# Residue replacements in a minibinder against a winged helix-turn-helix regulator

The starting design is a helical minibinder of 69 residues that sits against a bacterial winged helix-turn-helix transcriptional regulator, mainly through its second and third helices. All structures and binding outcomes here are computed, not measured.

Target sequence: MTDTTAPNAPSNGLSGGTNVGPRASWTFLTNHAHVLVCLAEEPDIRGRDIADRVGITERAAQAIIADLAAEGYITRTREGRRNRYEVHAAAPLRHELEHDTTVGELLVTLGRLAPLPPSTSR

Starting design: SKEEVLRRLEEIFEELKKERGKEAERRMLRKYEPLFPPRYRMYVIRVVVYGSKGKDAEAEAALEAVAAQ

Co-folded model of the target and the binder:
């Protein structure tokens, strides 16, 4: 029992089904931010892996990807059998309280550096 | 190539040392980030963001991480 009900007060029971969250009843960032982190870390990540890592349904992950693409935060391209994602790091975050923060600044704070793959011929 | 990536990252870092701040950050991200292969994305972003904020040691660590690959 914790007295900080702020983590779960208004949202958990009525979240709309995108967060069947196993962990906390709420998080500081929206799932749009979580998806952005996934795409930045793995440009060719599959939708089901995004859904698993974020803790949402695959349908919800695809809806978030569509939102991000429509608003110019990502570009999705088909590369063979997979989608590849470009994240637009210069784009500003959307909330007035986020001021002039860029996607790049968000990603530096949250994103992990993955080991680079062995060099290819280009 | 990795060598070209490093050269461009060092060039960006040196440019940021001469002009820092949010405007420079956005300009450098917009101009240069698309020129790199996607697998270097997080490194480019770190060099630009840390460099624009005067966090040179952190920017250098990102450059060194690319060089070590």
């Amino acid at each position: 029992m914790t007295d900080t009900t702020a983590p779960n007060a208004p949202s958990n029971g009525l979240s709309g089904g995108t967060n069947v969250g196993p962990r906390a009843s709420w998080t500081f960032l929206t799932n749009h931010a979580h998806v952005l982190v996934c795409l930045a870390e793995e440009p060719d990540i599959r939708g089901r892996d995004i859904a698993d890592r974020v803790g949402i349904t695959e349908r919800a992950a695809q809806a978030i990807i569509a939102d991000l693409a429509a608003e110019g935060y990502i570009t999705r391209t088909r590369e063979g059998r997979r989608n590849r994602y470009e994240v637009h790091a210069a784009a500003p975050l959307r909330h007035e309280l986020e001021h002039d923060t860029t996607v790049g600044e968000l990603l530096v704070t949250l994103g992990r550096l993955a080991p680079l793959p062995p060099s290819t011929s280009r | 190539s990795k060598e070209e990536v490093l050269r461009r990252l060092e060039e960006i870092f040196e440019e940021l040392k001469k002009e820092r701040g949010k405007e420079a950050e956005r300009r450098m991200l917009r101009k240069y980030e698309p020129l790199f292969p996607p697998r270097y994305r997080m490194y480019v972003i770190r060099v630009v963001v840390y460099g624009s904020k005067g966090k040179d040691a952190e920017a250098e660590a990102a450059l060194e991480a690319v060089a070590a690959q």

Binder helix 2 lies along target Ala89, Ala90, Asp100, Thr102 and Glu105. Helix 3 covers the target helix spanning Gly104 to Val108 and the following loop, which carries Leu113 and Leu116. Each round modifies the running best, initially the starting design, and replacements carry forward only where stated.

## Round 1: Lys53→Tyr

Binder Lys53, on helix 3, forms a salt bridge with target Glu105. In a word, the prediction for tyrosine is worse, and by a wide margin. The variant has no reliable pose, plausibly because a bulky neutral ring cannot replace the charge pair.

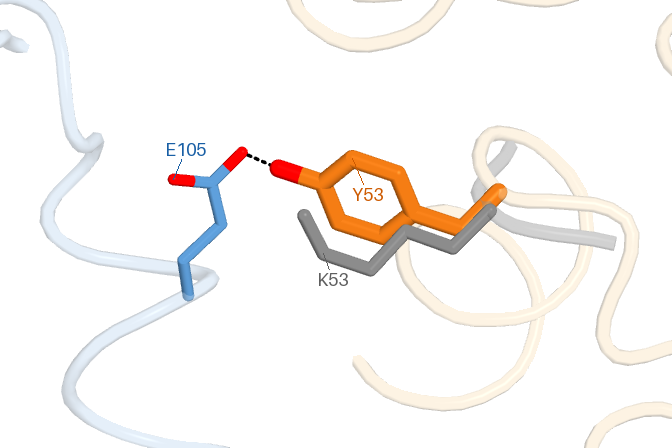
Lys53→Tyr beside target Glu105, with the old side chain gray, the new one orange and the target blue. The close-ups each come from a single predicted structure, whose polar contacts are dashed; some don't hold up in repeat predictions, and the text doesn't count them.

## Round 2: Lys53→Arg and Ala62→Val

The lysine paired with target Glu105 becomes arginine, while binder Ala62, on helix 4 and without a steady target contact, becomes valine. The change seems to hurt predicted binding. Arg53 keeps the salt bridge and Val62 finds no lasting partner, so the contacts do not explain the decline.

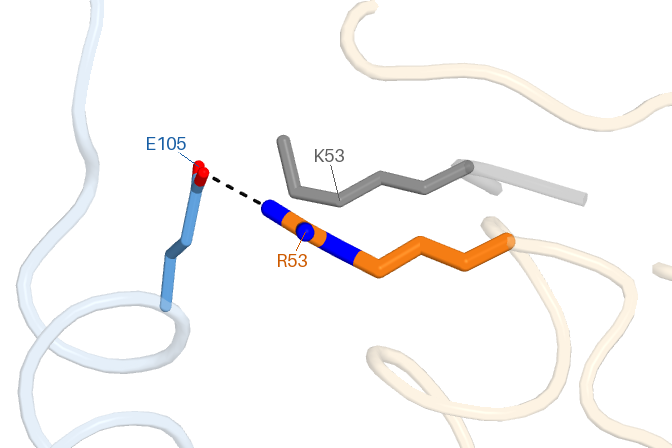
Lys53→Arg beside target Glu105.

## Round 3: Arg39→Glu and Ile45→Asn

On binder helix 3, Arg39 rests against target Leu116, and Ile45 against target Ala89 and Gly104. The binder bearing glutamate and asparagine here is predicted to fall far short of the running best. Its placement is uncertain. Burying a polar amide or reversing a charge could each be responsible.

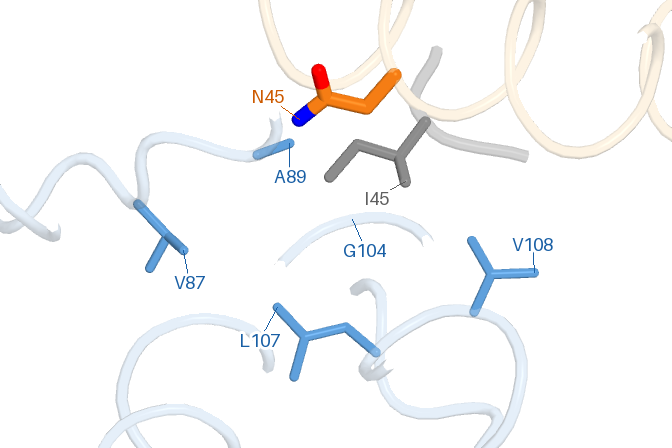
Ile45→Asn among target Val87, Ala89, Gly104, Leu107 and Val108.

## Round 4: Arg46→Ile and Gln69→Phe

Binder Arg46, on helix 3, hydrogen-bonds to the target backbone at Gly111 and touches target Leu113. The binder's last residue, Gln69, bonds to the backbone of target Leu116. The variant's predicted affinity sinks below that of the running best. No dependable pose emerges, perhaps because neither new side chain can make those hydrogen bonds.

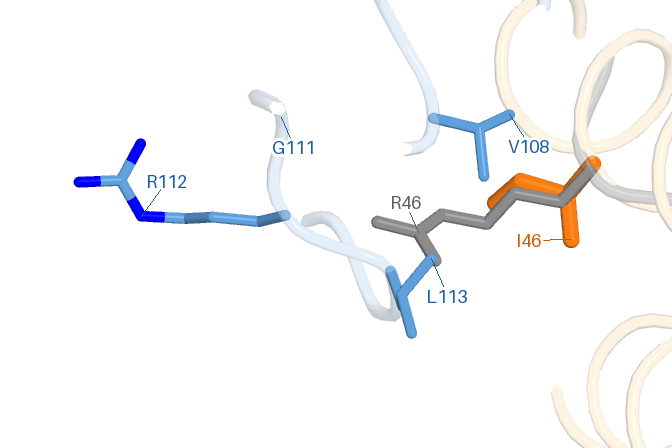
Arg46→Ile near target Val108, Gly111, Arg112 and Leu113.

## Round 5: Lys22→Arg and Tyr43→Asn

Binder Lys22, on helix 2, bonds to the target's Asp100 backbone and pairs with its Glu105. Binder Tyr43, on helix 3, lies against target Leu113 and Leu116 and bonds to the backbone of target Ala114. Summed up briefly, the computed result is much worse. The binder cannot be placed with confidence. Losing the tyrosine's packing is a plausible cause, though this round cannot separate the replacements.

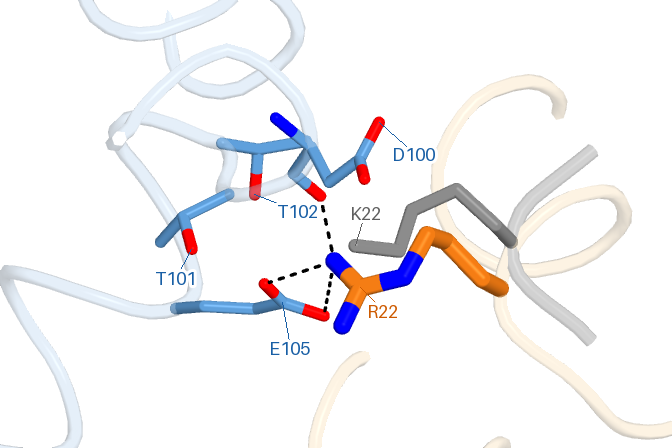
Lys22→Arg near target Asp100, Thr101, Thr102 and Glu105.

## Round 6: Arg30→Asn and Ile45→Thr

Binder Arg30, on helix 2, leans on target Ala90, while binder Ile45 spans target Ala89 and Gly104. This pair appears to weaken modelled binding.

Asn30 only grazes target Ala90, and Thr45 keeps just target Gly104. Elsewhere, binder Arg41 gains a salt bridge to target Glu86, but binder Pro38, Met42 and Tyr43 lose contact with target Pro43, Gly111 and Leu113, respectively. The smaller side chains may let the binder shift and loosen its packing.

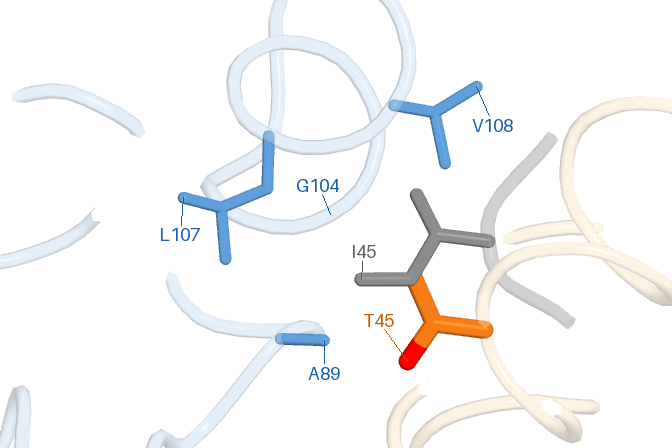
Ile45→Thr among target Ala89, Gly104, Leu107 and Val108.

## Round 7: Lys22→Glu

This replacement reverses the charge of binder Lys22, which contacts target Asp100 and Glu105. The binder bearing it greatly underperforms the running best in the predictions. It has no well-defined pose, and repulsion from the two target carboxylates is the likely reason.

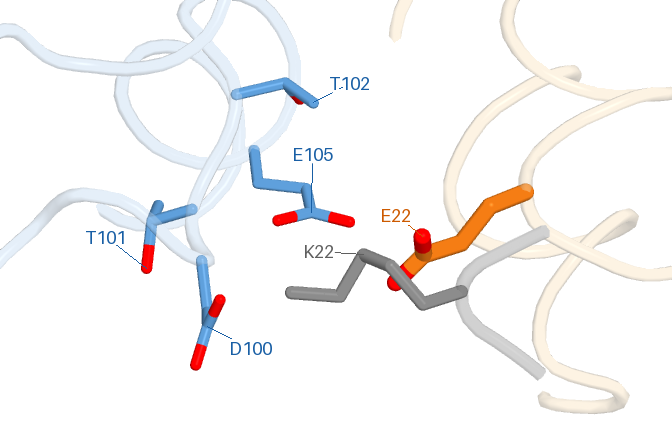
Lys22→Glu near target Asp100, Thr101, Thr102 and Glu105.

## Round 8: Tyr40→Val and Arg41→Glu

Early in binder helix 3, Tyr40 touches target Leu116. Binder Arg41 bonds to the target backbone at Leu39 and Tyr85 and lies against target Ala40 and Glu86. The variant's affinity is expected to drop far below that of the running best. Its pose is unresolved. Glutamate may repel target Glu86 and valine offers less packing surface, but their shares of the loss are unknown.

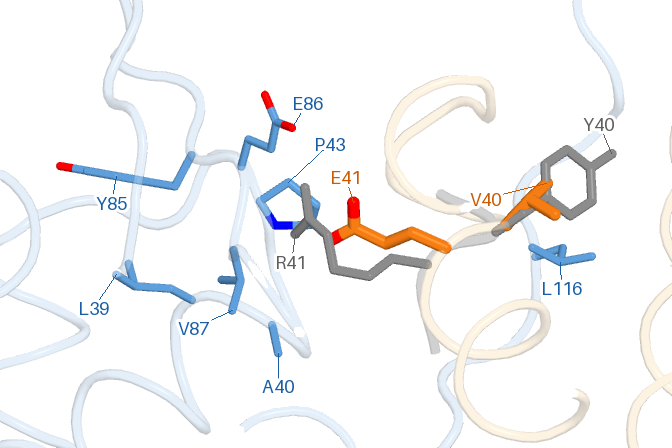
Tyr40→Val and Arg41→Glu laid onto the earlier design's pose, near target Leu39, Ala40, Tyr85, Glu86 and Leu116.

## Round 9: Val5→Ala and Arg46→Phe

Binder Val5, on helix 1, has no steady target contact, whereas binder Arg46 meets the target's Gly111 backbone and Leu113. The one-word prediction is better, and the gain is large. Both replacements carry forward into the new running best.

Phe46 nestles against target Val108 and Leu113, while Ala5 stays off the interface. Binder Glu33 gains a hydrogen bond to the backbone of target Ala89, and binder Gln69 reaches target Pro115. A broad nonpolar ring probably suits this hydrophobic patch better than arginine or the smaller isoleucine, although a contribution from Ala5 cannot be excluded.

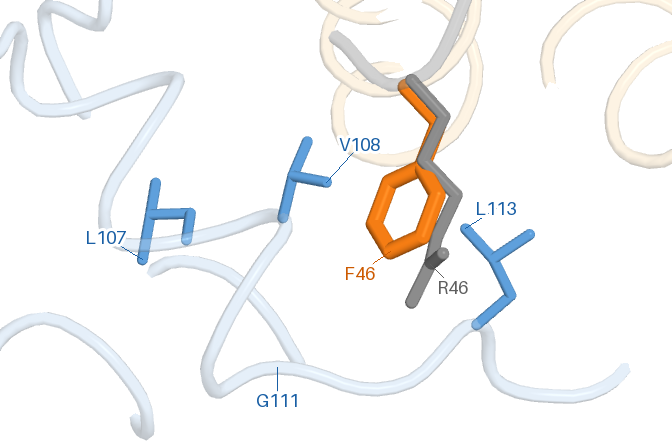
Arg46→Phe among target Leu107, Val108, Gly111 and Leu113.

## Round 10: Leu29→Val

Binder Leu29, on helix 2, covers target Ala89 and Ala90. Shortening it to valine seems to cost predicted affinity. Val29 still touches both alanines, but binder Arg26 leaves target Thr102 and binder Glu33 loses its bond to target Ala89. Leucine may hold helix 2 at a spacing that suits those neighbors.

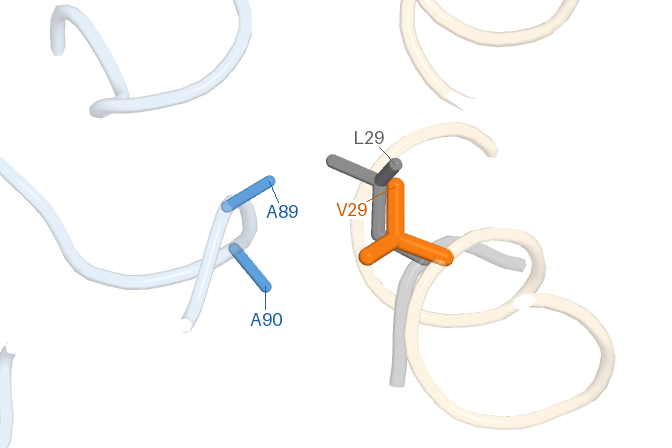
Leu29→Val beside target Ala89 and Ala90.

## Round 11: Lys2→Gln

Binder Lys2, on helix 1, makes no lasting contact with the target. The binder bearing glutamine is predicted to perform like the running best, and lysine stays. Gln2 has no target partner either, which probably explains the level result.

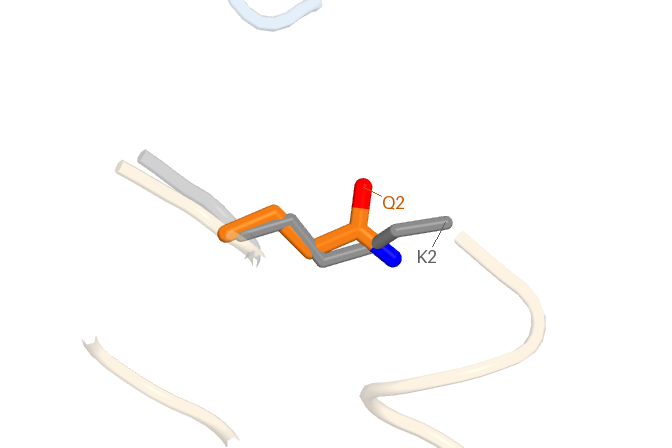
Lys2→Gln, with no target residue close enough to draw.

## Round 12: Phe46→His and Lys53→Met

Binder Phe46 contacts target Val108 and Leu113, and binder Lys53 pairs with target Glu105. The variant's computed affinity falls below that of the running best.

His46 retains only target Val108, and Met53 has no steady contact. Binder Arg39 and Tyr40 also leave target Leu116, and binder Gln69 leaves target Pro115. Both the smaller, more polar ring and the missing salt bridge could contribute.

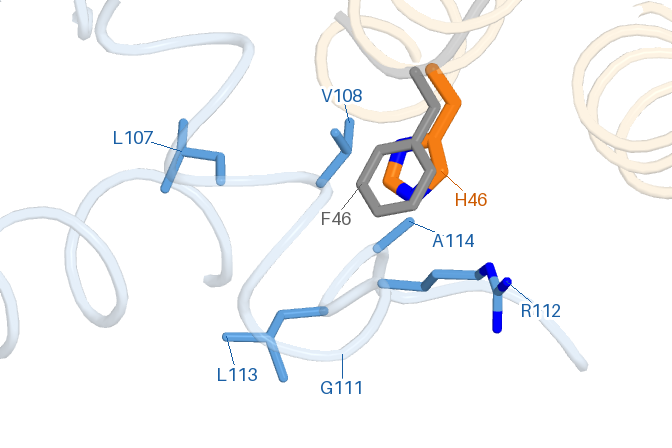
Phe46→His near target Leu107, Val108 and Gly111 through Ala114.

## Round 13: Glu25→Lys and Leu29→Ile

On binder helix 2, Glu25 hydrogen-bonds to target Thr102 while sitting close to the like charge of target Glu105. Binder Leu29 rests on target Ala89 and Ala90. In short, the prediction is far worse. No trustworthy pose is found. Lysine might relieve the repulsion, but it cannot accept a hydrogen bond as glutamate does, and isoleucine shares valine's branching near the backbone. Either could unsettle this helix.

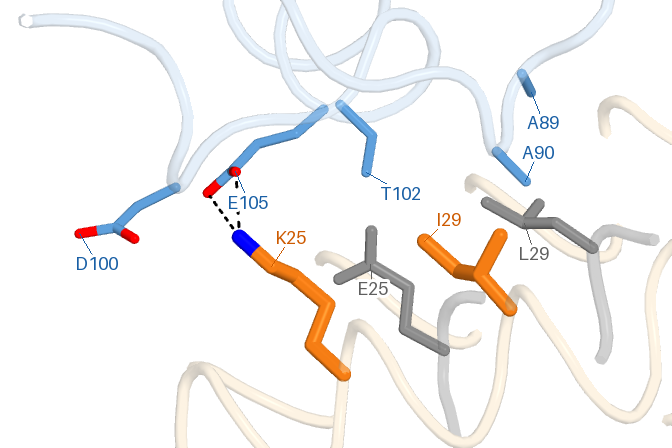
Glu25→Lys and Leu29→Ile near target Ala89, Ala90, Asp100, Thr102 and Glu105.

## Round 14: Ala62→Val

In the running best, Ala62 on helix 4 just brushes target Leu113. The change to valine seems to help predicted binding, and it carries forward.

Val62 now packs against that leucine, probably extending the hydrophobic cluster around it. In round 2 the same valine made no steady contact, so its benefit may depend on having Phe46 nearby. This also casts suspicion on Arg53 for that earlier decline, though the backgrounds differ.

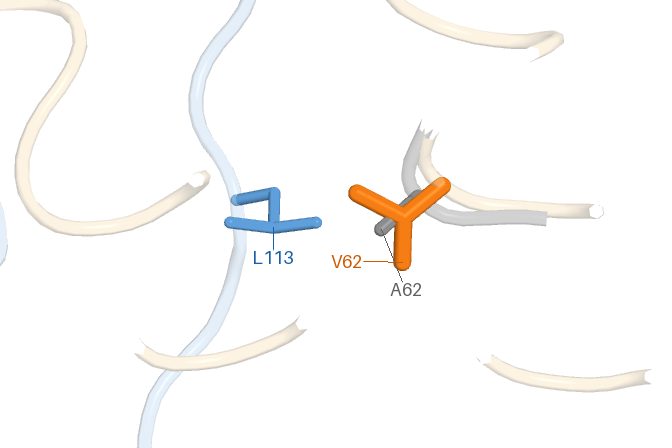
Ala62→Val beside target Leu113.

## Round 15: Arg41→Lys

Binder Arg41 now lies along target Glu86 and forms a salt bridge with it. The binder bearing lysine is predicted to underperform the running best. Lys41 preserves the bridge but loses the packing, suggesting that arginine's broad, flat end matters as well as its charge.

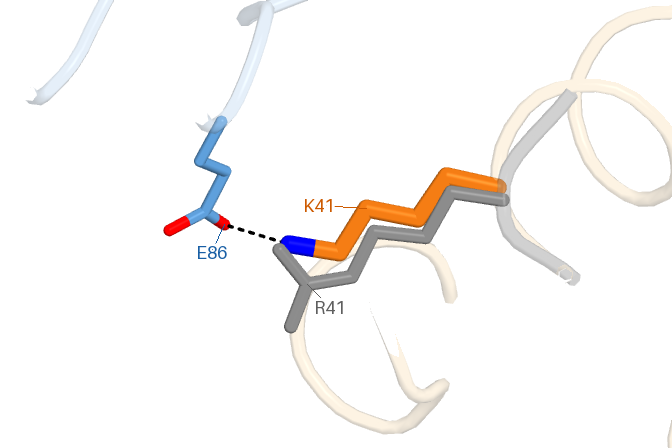
Arg41→Lys beside target Glu86.

## Round 16: Lys22→Arg

Binder Lys22 now forms salt bridges with target Asp100 and Glu105 and bonds to the aspartate's backbone. The arginine variant's modelled affinity stays about level with the running best, so lysine remains.

Arg22 keeps the bridge to target Glu105 and rests on target Asp100 and Thr102. Either positive residue apparently serves, which points to Tyr43→Asn as the likelier cause of the loss in round 5.

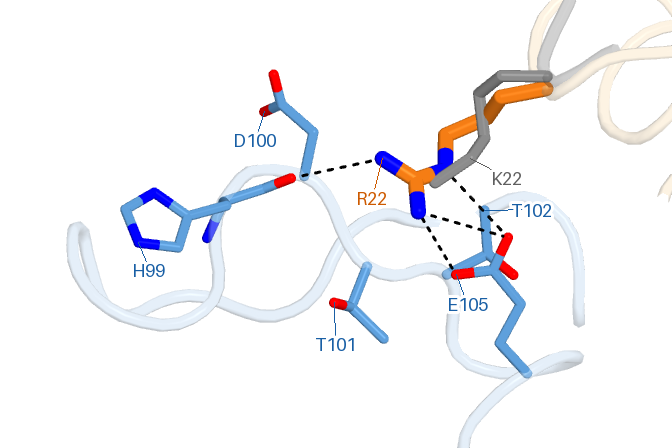
Lys22→Arg near target His99, Asp100, Thr101, Thr102 and Glu105.

## Round 17: Ile45→Thr and Gln69→Glu

Binder Ile45 touches target Ala89 and Gly104. Binder Gln69 lies against target Pro115 and Leu116 and bonds to the latter's backbone. In a word, the predicted outcome is worse.

Thr45 again keeps only target Gly104, Glu69 merely skims target Pro117, and binder Glu33 loses its bond to target Ala89. Threonine probably underfills its site, while glutamate lacks glutamine's hydrogen-bond donor. Neither effect is isolated.

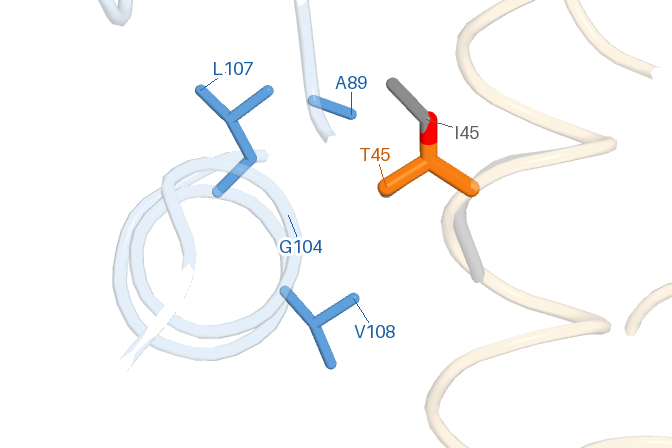
Ile45→Thr among target Ala89, Gly104, Leu107 and Val108.

## The design with Val5→Ala, Arg46→Phe and Ala62→Val

The overall best is the design from round 14. It has a confidently modelled interface and is predicted to bind far better than the starting design.

Final sequence: SKEEALRRLEEIFEELKKERGKEAERRMLRKYEPLFPPRYRMYVIFVVVYGSKGKDAEAEAVLEAVAAQ

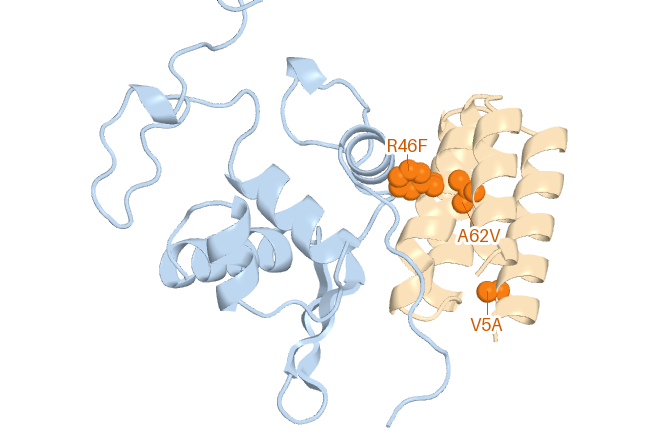
The whole final complex, with the target pale blue, the binder pale orange and side chains that differ from the start as orange spheres.

## What this target wants from a binder

The predictions favor generous nonpolar coverage of target Val108, Leu113 and Leu116, with aromatic rings at binder positions 43 and 46 and valine at 62. Binder Met42, Val49 and Tyr50 add to this surface but are untested. Around target Ala89, the favored binder residues are Leu29 and Ile45.

Among the binder's polar contacts, the predictions favor lysine or arginine at 22 and lysine at 53, both facing target Glu105, and arginine at 41, facing target Glu86. Binder Glu25 and Gln69 supply hydrogen bonds that appear worth keeping, though each is only replaced alongside another residue.

The predictions argue against acidic residues at binder positions 22 and 41, smaller polar ones at 43, 45 and 46, and branching near the backbone at 29, with much of that evidence coming from paired replacements. Even a replacement that preserves a salt bridge can lower predicted affinity, so shape deserves as much attention as charge.